The target is ATP synthase subunit delta from Geovibrionaceae.

Target sequence: MKENIIASRYAQALFSEAKSDGKAEDVIAQLSAISALYDASEDFKVLVKNPLIKKEAKQSVIDELKNRGALDEFLYKFLTLLVSKNRLSLLHLIAEQVIAMDMKDKGKAEAFVTVASPLDDASKSSLNDVLSKLTGKKITIRETVDASILGGVIAQVESSLYDASVKGQLNKIKEQLI

Starting binder sequence: MNAIRKAVKKLLELAKKAPPKNRIFILNLLIYFIEKELSKPDGITEEDREFLEKQLEEAEKELKEQEEKQ

Modelled complex:
């Protein structure tokens, strides 16, 4: 909880400054790549997350990335700030939030869709159209199959929940009887 | 596909989607990752080593092409 609030402050500041300087596209491209590295490299993940690794060692890796041309000056200064504040461990949260801010700014969103059985392509297309109309956004569906919902669909887009599952309808009837 | 191959594929996809000026940053990060993995004496299979060596050569070639366009 506290980490999300702190990460949000860094993410808002980074994205706002990047937009003001006309560098948002550059920041998104570099952060997306760094996030992919974080997910794939155990050594890099340990460097970022382990509070027992000294600032100098963390900074040395950030310097190496800059010297190799993997970071521009703008993002290098930001990562250096995170190291100096002992906040490099927030990097993955900050990256996720900045990328989400950019998607929202461009009128795009992911829909996290839970279904009782896999959707065919026609159903996916129909659901995309419905969610696009409801949200006013370009939707990308991320499907999860969970038979425990008994049937129907649950979709979450940003903070909005659209529950049309059989389980959800039964729970609504149960709540009305109380 | 294993984590190393997934990472290389993802970084290459990001580089191809990026505007030309940003491809250089992503290719340099990809080369950094590959070189770090290759530096591990016991950490990868021979098949993964051969894959990474091939991908390193291709990434360095692409990087040189992108730098010449700058």
């Amino acid at each position: 909880m506290k980490e999300n609030i702190i990460a949000s402050r860094y993410a808002q500041a980074l994205f706002s400054e990047a937009k003001s300087d006309g560098k948002a596209e550059d920041v998104i491209a570099q952060l997306s790549a760094i996030s992919a590295l974080y997910d794939a490299s155990e050594d890099f993940k340990v460097l970022v997350k382990n509070p027992l690794i000294k600032k100098e060692a963390k900074q040395s890796v950030i310097d190496e990335l800059k010297n190799r041309g993997a970071l521009d000056e703008f993002l290098y200064k930001f990562l250096t700030l995170l190291v100096s504040k002992n906040r490099l461990s927030l990097l993955h949260l900050i990256a996720e939030q900045v990328i989400a801010m950019d998607m929202k700014d461009k009128g795009k969103a992911e829909a996290f869709v839970t279904v009782a059985s896999p959707l065919d392509d026609a159903s996916k297309s129909s659901l995309n159209d419905v969610l696009s109309k409801l949200t006013g956004k370009k939707i990308t569906i991320r499907e999860t199959v969970d038979a425990s919902i008994l049937g129907g669909v649950i979709a979450q887009v940003e903070s909005s929940l659209y529950d049309a599952s059989v389980k959800g309808q039964l729970n609504k009837i149960k709540e009305q009887l109380i | 596909m294993n984590a190393i191959r997934k990472a290389v594929k993802k970084l290459l996809e990001l580089a191809k989607k990026a505007p030309p000026k940003n491809r250089i940053f992503i290719l340099n990060l990809l080369i950094y990752f590959i070189e770090k993995e290759l530096s591990k004496p016991d950490g990868i299979t021979e098949e993964d080593r051969e894959f990474l060596e091939k991908q390193l050569e291709e990434a360095e070639k692409e990087l040189k092409e992108q730098e010449e366009k700058q």

All structures and outcomes here come from computation, and none was measured in an experiment.

The K21L and F33L variant is predicted to leave the binder far less able to bind than the starting design, which remains the parent sequence. Binder K21 forms a salt bridge with target D26, whereas leucine has no charge and finds no lasting partner. On the binder's second helix, F33 lies against target L37, A40 and S41, but the smaller leucine reaches only L37. Either loss could matter, and a new contact between binder I4 and target A40 apparently cannot compensate.

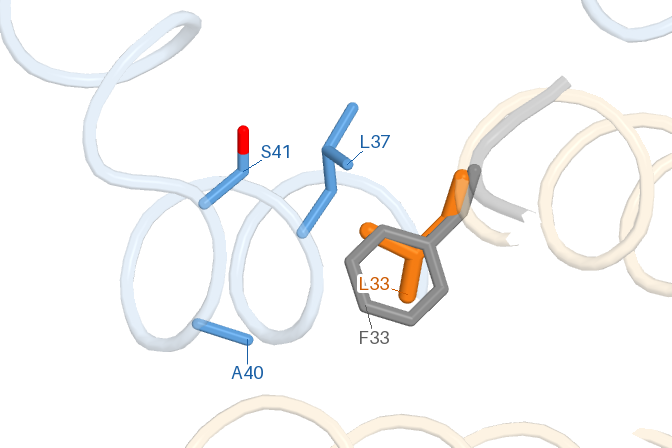
F33L beside target L37, A40 and S41, with the old side chain in gray, the new one in orange and target residues in blue. Here and below, any dashes link polar atoms that lie close in one sampled model; the discussion ignores those that don't recur across predictions.

With L29Y, F33Q and K40S in place, the binder is expected to fall far short of the parent sequence. No reliable pose emerges, so only the old contacts can guide us. Binder L29 sits among the nonpolar target residues A33, I34, L37 and A70, where tyrosine may be too bulky. Glutamine replaces the ring at 33 with a polar group, and serine removes the charge that pairs loop residue K40 with target D43.

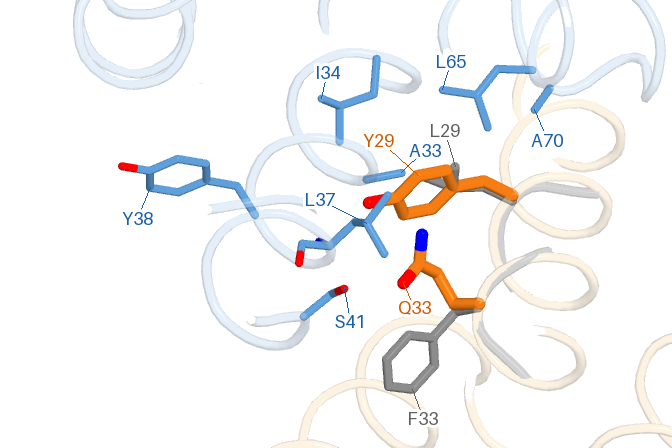
L29Y and F33Q laid onto the parent's pose, near target A33, I34, L37, S41 and A70.

The predicted effect of F25E and L29R is much weaker binding, again without a dependable pose. Binder F25 normally rests on target Q30, A70, L71 and D72. Glutamate would remove that ring and bring negative charge near D72, while arginine would push a charge into the greasy site around binder position 29.

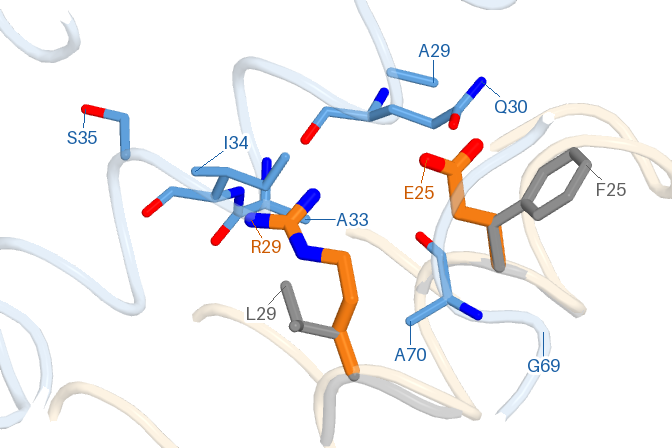
F25E and L29R laid onto the parent's pose, near target Q30, A33, I34 and A70.

The L29E and K40Y variant, as modelled, is a far weaker binder and cannot be placed with confidence. Tyrosine cannot make the salt bridge to target D43. Burying glutamate against target I34 and L37 would strip water from its charge, so position 29 may suit neither positive nor negative side chains.

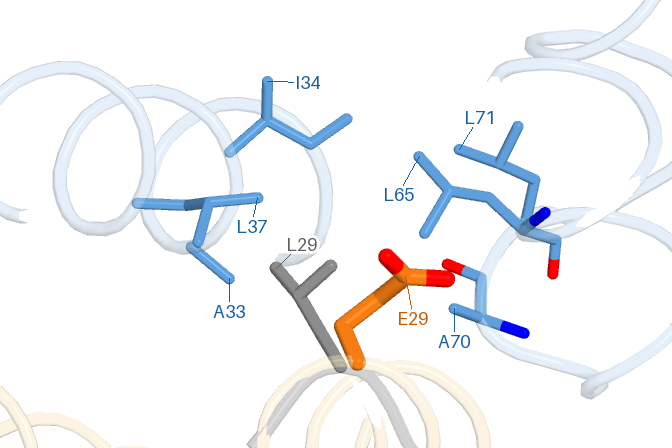
L29E laid onto the parent's pose, near target A33, I34, L37 and A70.

Once Y32F and E35T are made, the modelled interaction is undermined. Phenylalanine keeps the tyrosine's contacts with target L37, E64, L65 and R68, although it lacks the hydroxyl. Threonine only grazes target R68, with which binder E35 formed a salt bridge. That lost pairing is the more visible explanation, but the hydroxyl may also count.

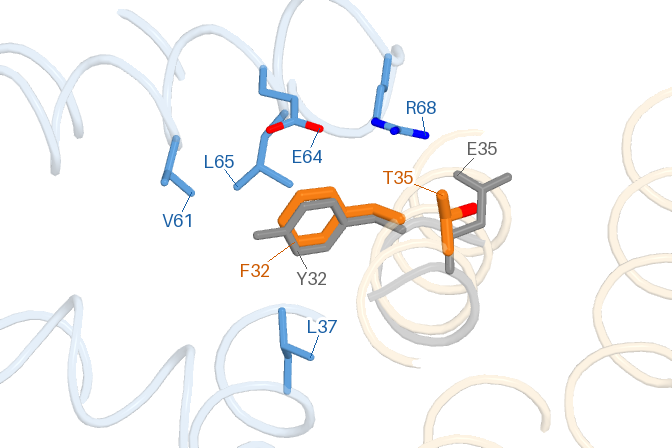
Y32F and E35T beside target L37, E64, L65 and R68.

L14S and F33R are predicted to be very detrimental to binding, and they yield no trustworthy pose. L14, on the binder's first helix, covers target S32 and A33, and serine offers much less nonpolar surface. Arginine at 33 puts a flexible, charged chain where a ring lay against target L37 and A40.

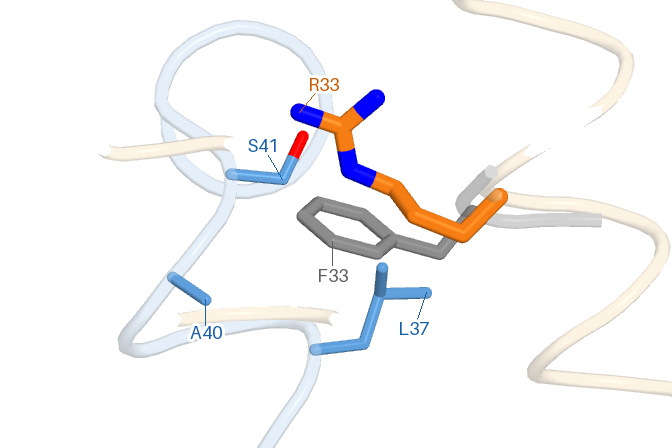
F33R beside target L37, A40 and S41.

The K10N and Y32G variant is predicted to be far less able to bind. Binder K10 only brushes target A36, so asparagine's lack of contact probably costs little. Glycine, however, gives up the ring's packing on target L37, E64 and L65, scarcely meets R68, and tends to destabilize helices. Nearby, binder K36 loses its salt bridge to target E64 and rests against D43.

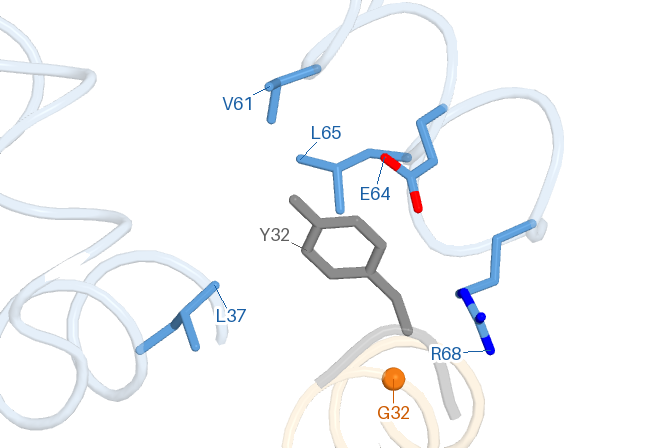
Y32G beside target L37, E64, L65 and R68.

With L14I, N28E and Y32I in place, the modelled binder badly underperforms the parent sequence. I14 keeps target S32 but loses A33. Binder N28 hydrogen-bonds to the backbone of target R68 and G69, where a helix gives way to a loop. Glutamate still touches G69 and A70 but loses those bonds, perhaps because it cannot donate to backbone carbonyls. I32 reaches only target R68, suggesting that a branched side chain cannot cover what a ring does.

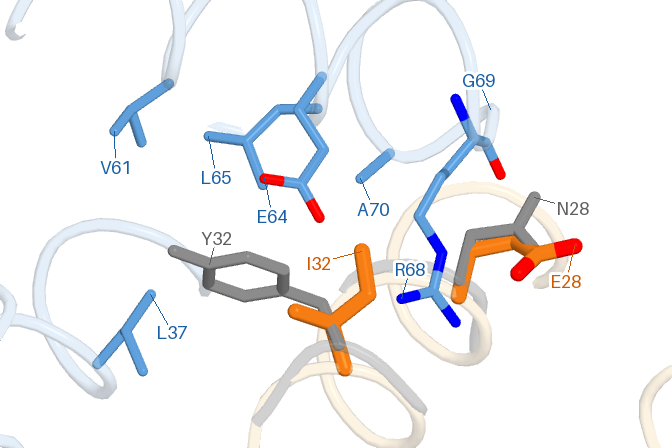
N28E and Y32I beside target L37, E64, L65, R68, G69 and A70.

The predicted effect of P19N and F25Y is stronger binding, and this variant becomes the parent sequence. In the binder's loop, proline packs against target E25, whereas asparagine lightly touches E25 and D26. Tyrosine keeps the ring on target Q30, A70, L71 and D72, and its hydroxyl may suit this partly polar patch. The contacts do not clearly explain the gain or show which edit supplies it.

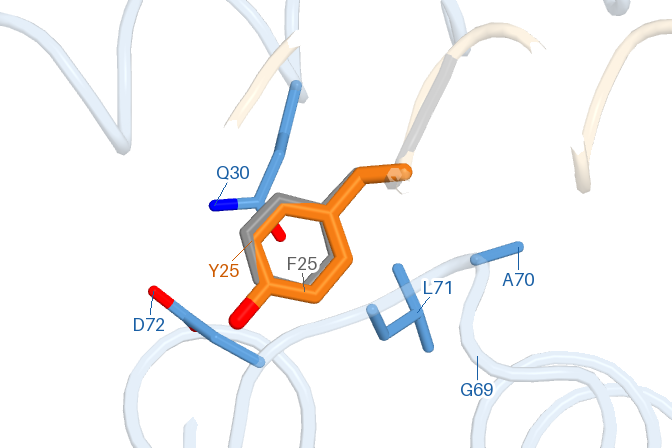
F25Y beside target Q30, A70, L71 and D72.

The L11Y, L29I and E35D variant is predicted to be a weaker binder than this new parent. On the first helix, Y11 keeps leucine's contacts with target A33 and A36 and adds hydrogen bonds to the backbone of A33 and L37. D35 retains the salt bridge to target R68, though binder K36 now sits near that like charge. I29 loses target I34 and L65, both reached by the parent's leucine, and binder I26 slips off target A33. Shape may therefore matter at 29 as well as greasiness.

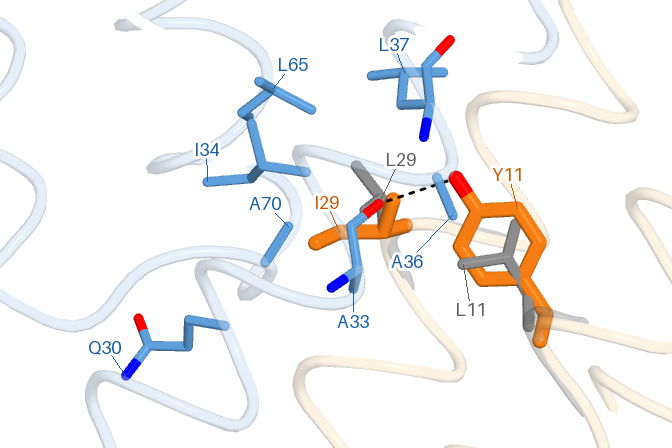
L11Y and L29I beside target A33, I34, A36, L37, L65 and A70.

Once L11N, N22F and Y32F are made, the computed interaction is severely weakened. N11 bonds to the backbone of target A33 and touches L37, but leaves A36. F22 lies against target D26, Q30 and D72 without the hydrogen bond that asparagine made to D26, and binder K21 also loses its salt bridge there. F32 no longer reaches target L37. The first helix gains contacts, but these seemingly cannot offset the losses.

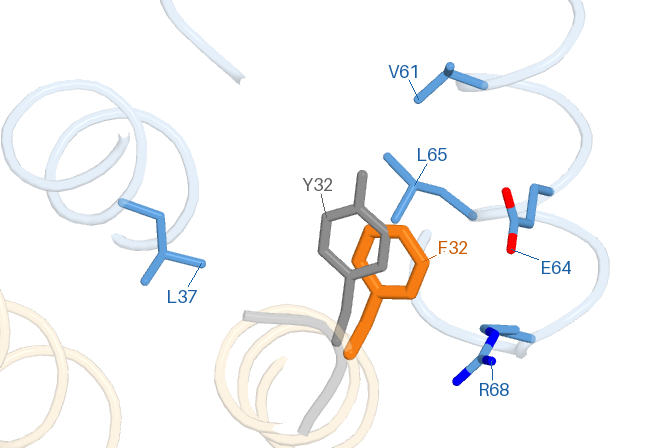
Y32F beside target L37, E64, L65 and R68.

K10E, F33D and E35R are expected to harm binding greatly, and no credible pose is found. Binder position 10 has little contact to lose. Aspartate at 33, however, sets a short, charged group by target L37 and A40, while arginine at 35 would turn attraction to target R68 into repulsion.

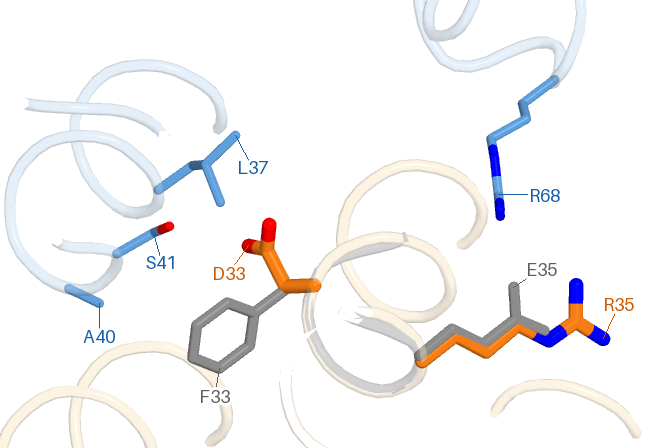
F33D and E35R laid onto the parent's pose, near target L37, A40, S41 and R68.

The L29Y and K36P variant is expected to bind far less well. Here tyrosine touches the same target residues as leucine, but binder L14 and I26 both lose target A33, as though the larger ring props the surfaces apart. K36 only skims target E64 in this parent, so proline's likelier cost is distortion of the binder's second helix.

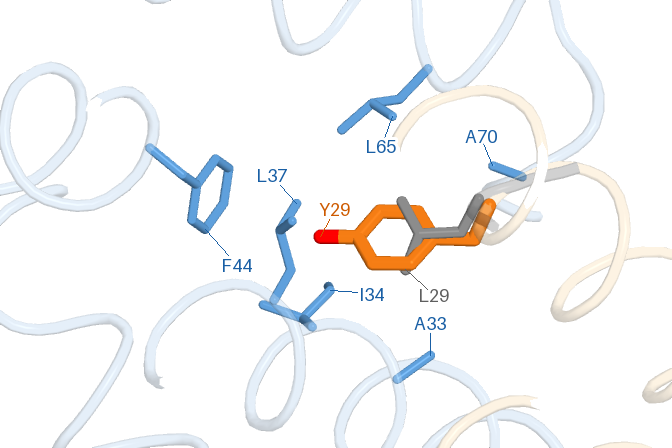
L29Y beside target A33, I34, L37, L65 and A70.

With K10Y, N19R and Y32F in place, the binder appears in the model to underperform the parent sequence. Y10 settles against target A36, R19 forms salt bridges with target E25 and D26, and F32 keeps the tyrosine's partners, so the contacts do not explain the decline. Every variant carrying Y32F has fallen short, which hints that the hydroxyl helps, although that edit never appears alone.

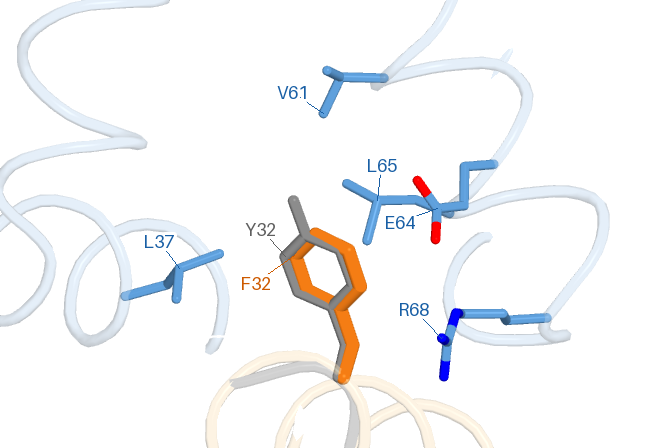
Y32F among target L37, V61, E64, L65 and R68.

The computed effect of Y25W, L29A and I31V is much weaker binding. Tryptophan trades target L71 for D26, while binder N22 loses its hydrogen bond and packing there. Alanine hardly reaches target A33, L37 and A70, probably leaving the nonpolar site underfilled, and binder L14 also loses target A33. Binder position 31 stays marginal, only brushing target R68.

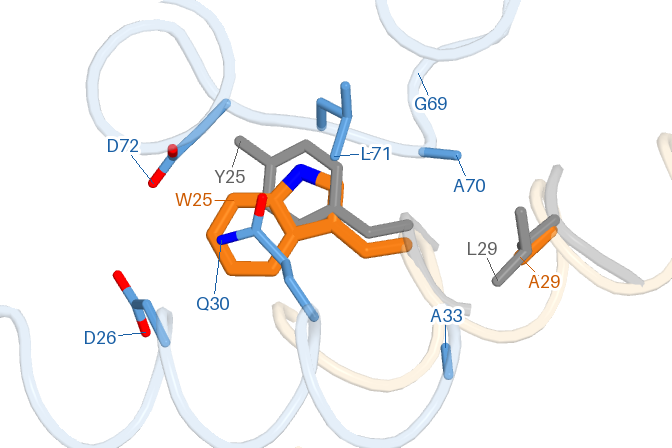
Y25W and L29A beside target D26, Q30, A33, A70, L71 and D72.

The Y25F and I31Y variant, modelled with the target, is seemingly a weaker binder. F25 keeps the tyrosine's partners and adds target G69, while Y31, like isoleucine, scarcely meets target R68. No lost contact accounts for the result. It fits a benefit from the hydroxyl at 25, given the earlier gain with F25Y, but I31Y could also be responsible.

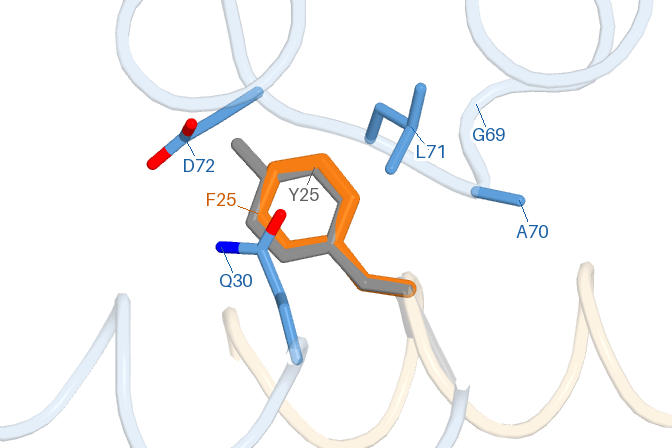
Y25F beside target Q30, G69, A70, L71 and D72.

Once L11F, N28S and F33Y are made, the predicted interaction is strengthened, and this variant becomes the parent sequence. F11 keeps target A33 and A36 and extends to L37, although binder L14 loses target A33. S28 makes fewer contacts than asparagine but retains the hydrogen bond to the backbone of target R68 and the packing on A70. Y33 preserves a ring against target L37, A40 and S41. Broader coverage of L37 is a plausible reason for the gain, but no edit can be credited separately.

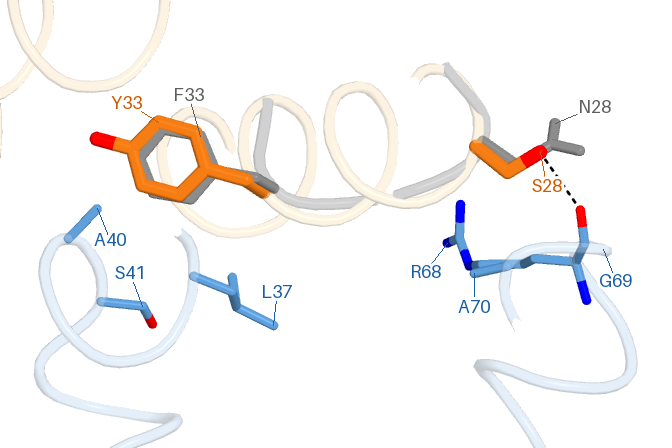
N28S and F33Y beside target L37, A40, S41, R68, G69 and A70.

This variant is the best design overall, carrying L11F, P19N, F25Y, N28S and F33Y. It is predicted to bind better than the starting design, and in its confidently modelled interface binder N19 hydrogen-bonds to target E25.

Final binder sequence: MNAIRKAVKKFLELAKKANPKNRIYILSLLIYYIEKELSKPDGITEEDREFLEKQLEEAEKELKEQEEKQ

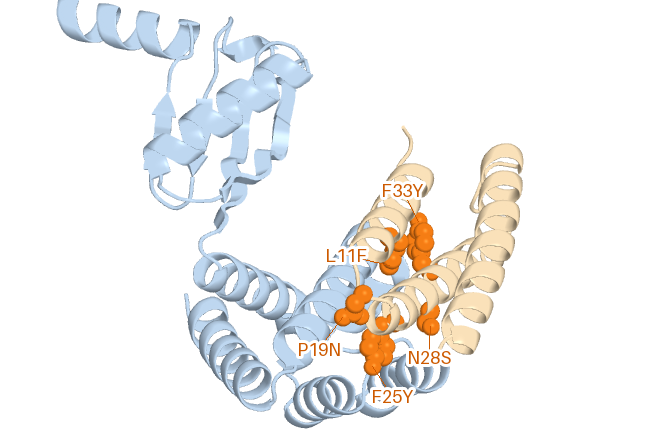
The whole final complex, with the target in pale blue, the binder in pale orange and side chains that differ from the start as orange spheres.

Although every variant combines edits, the predictions favor a binder that covers the target's nonpolar patch around A33, I34, L37, L65 and A70. Leucine at binder position 29 fills its center, with tyrosines at 25, 32 and 33 around it and nonpolar support from F11, L14 and I26. At the rim, the predictions favor a small hydrogen-bond donor at 28 for the backbone of target R68, an acidic residue at 35 for its side chain, and K21 and N22 facing target D26. They disfavor charge or a change of size or shape at 29, loss of the rings at 25, 32 or 33, positive charge near target R68, and glycine or proline within the binder's second helix.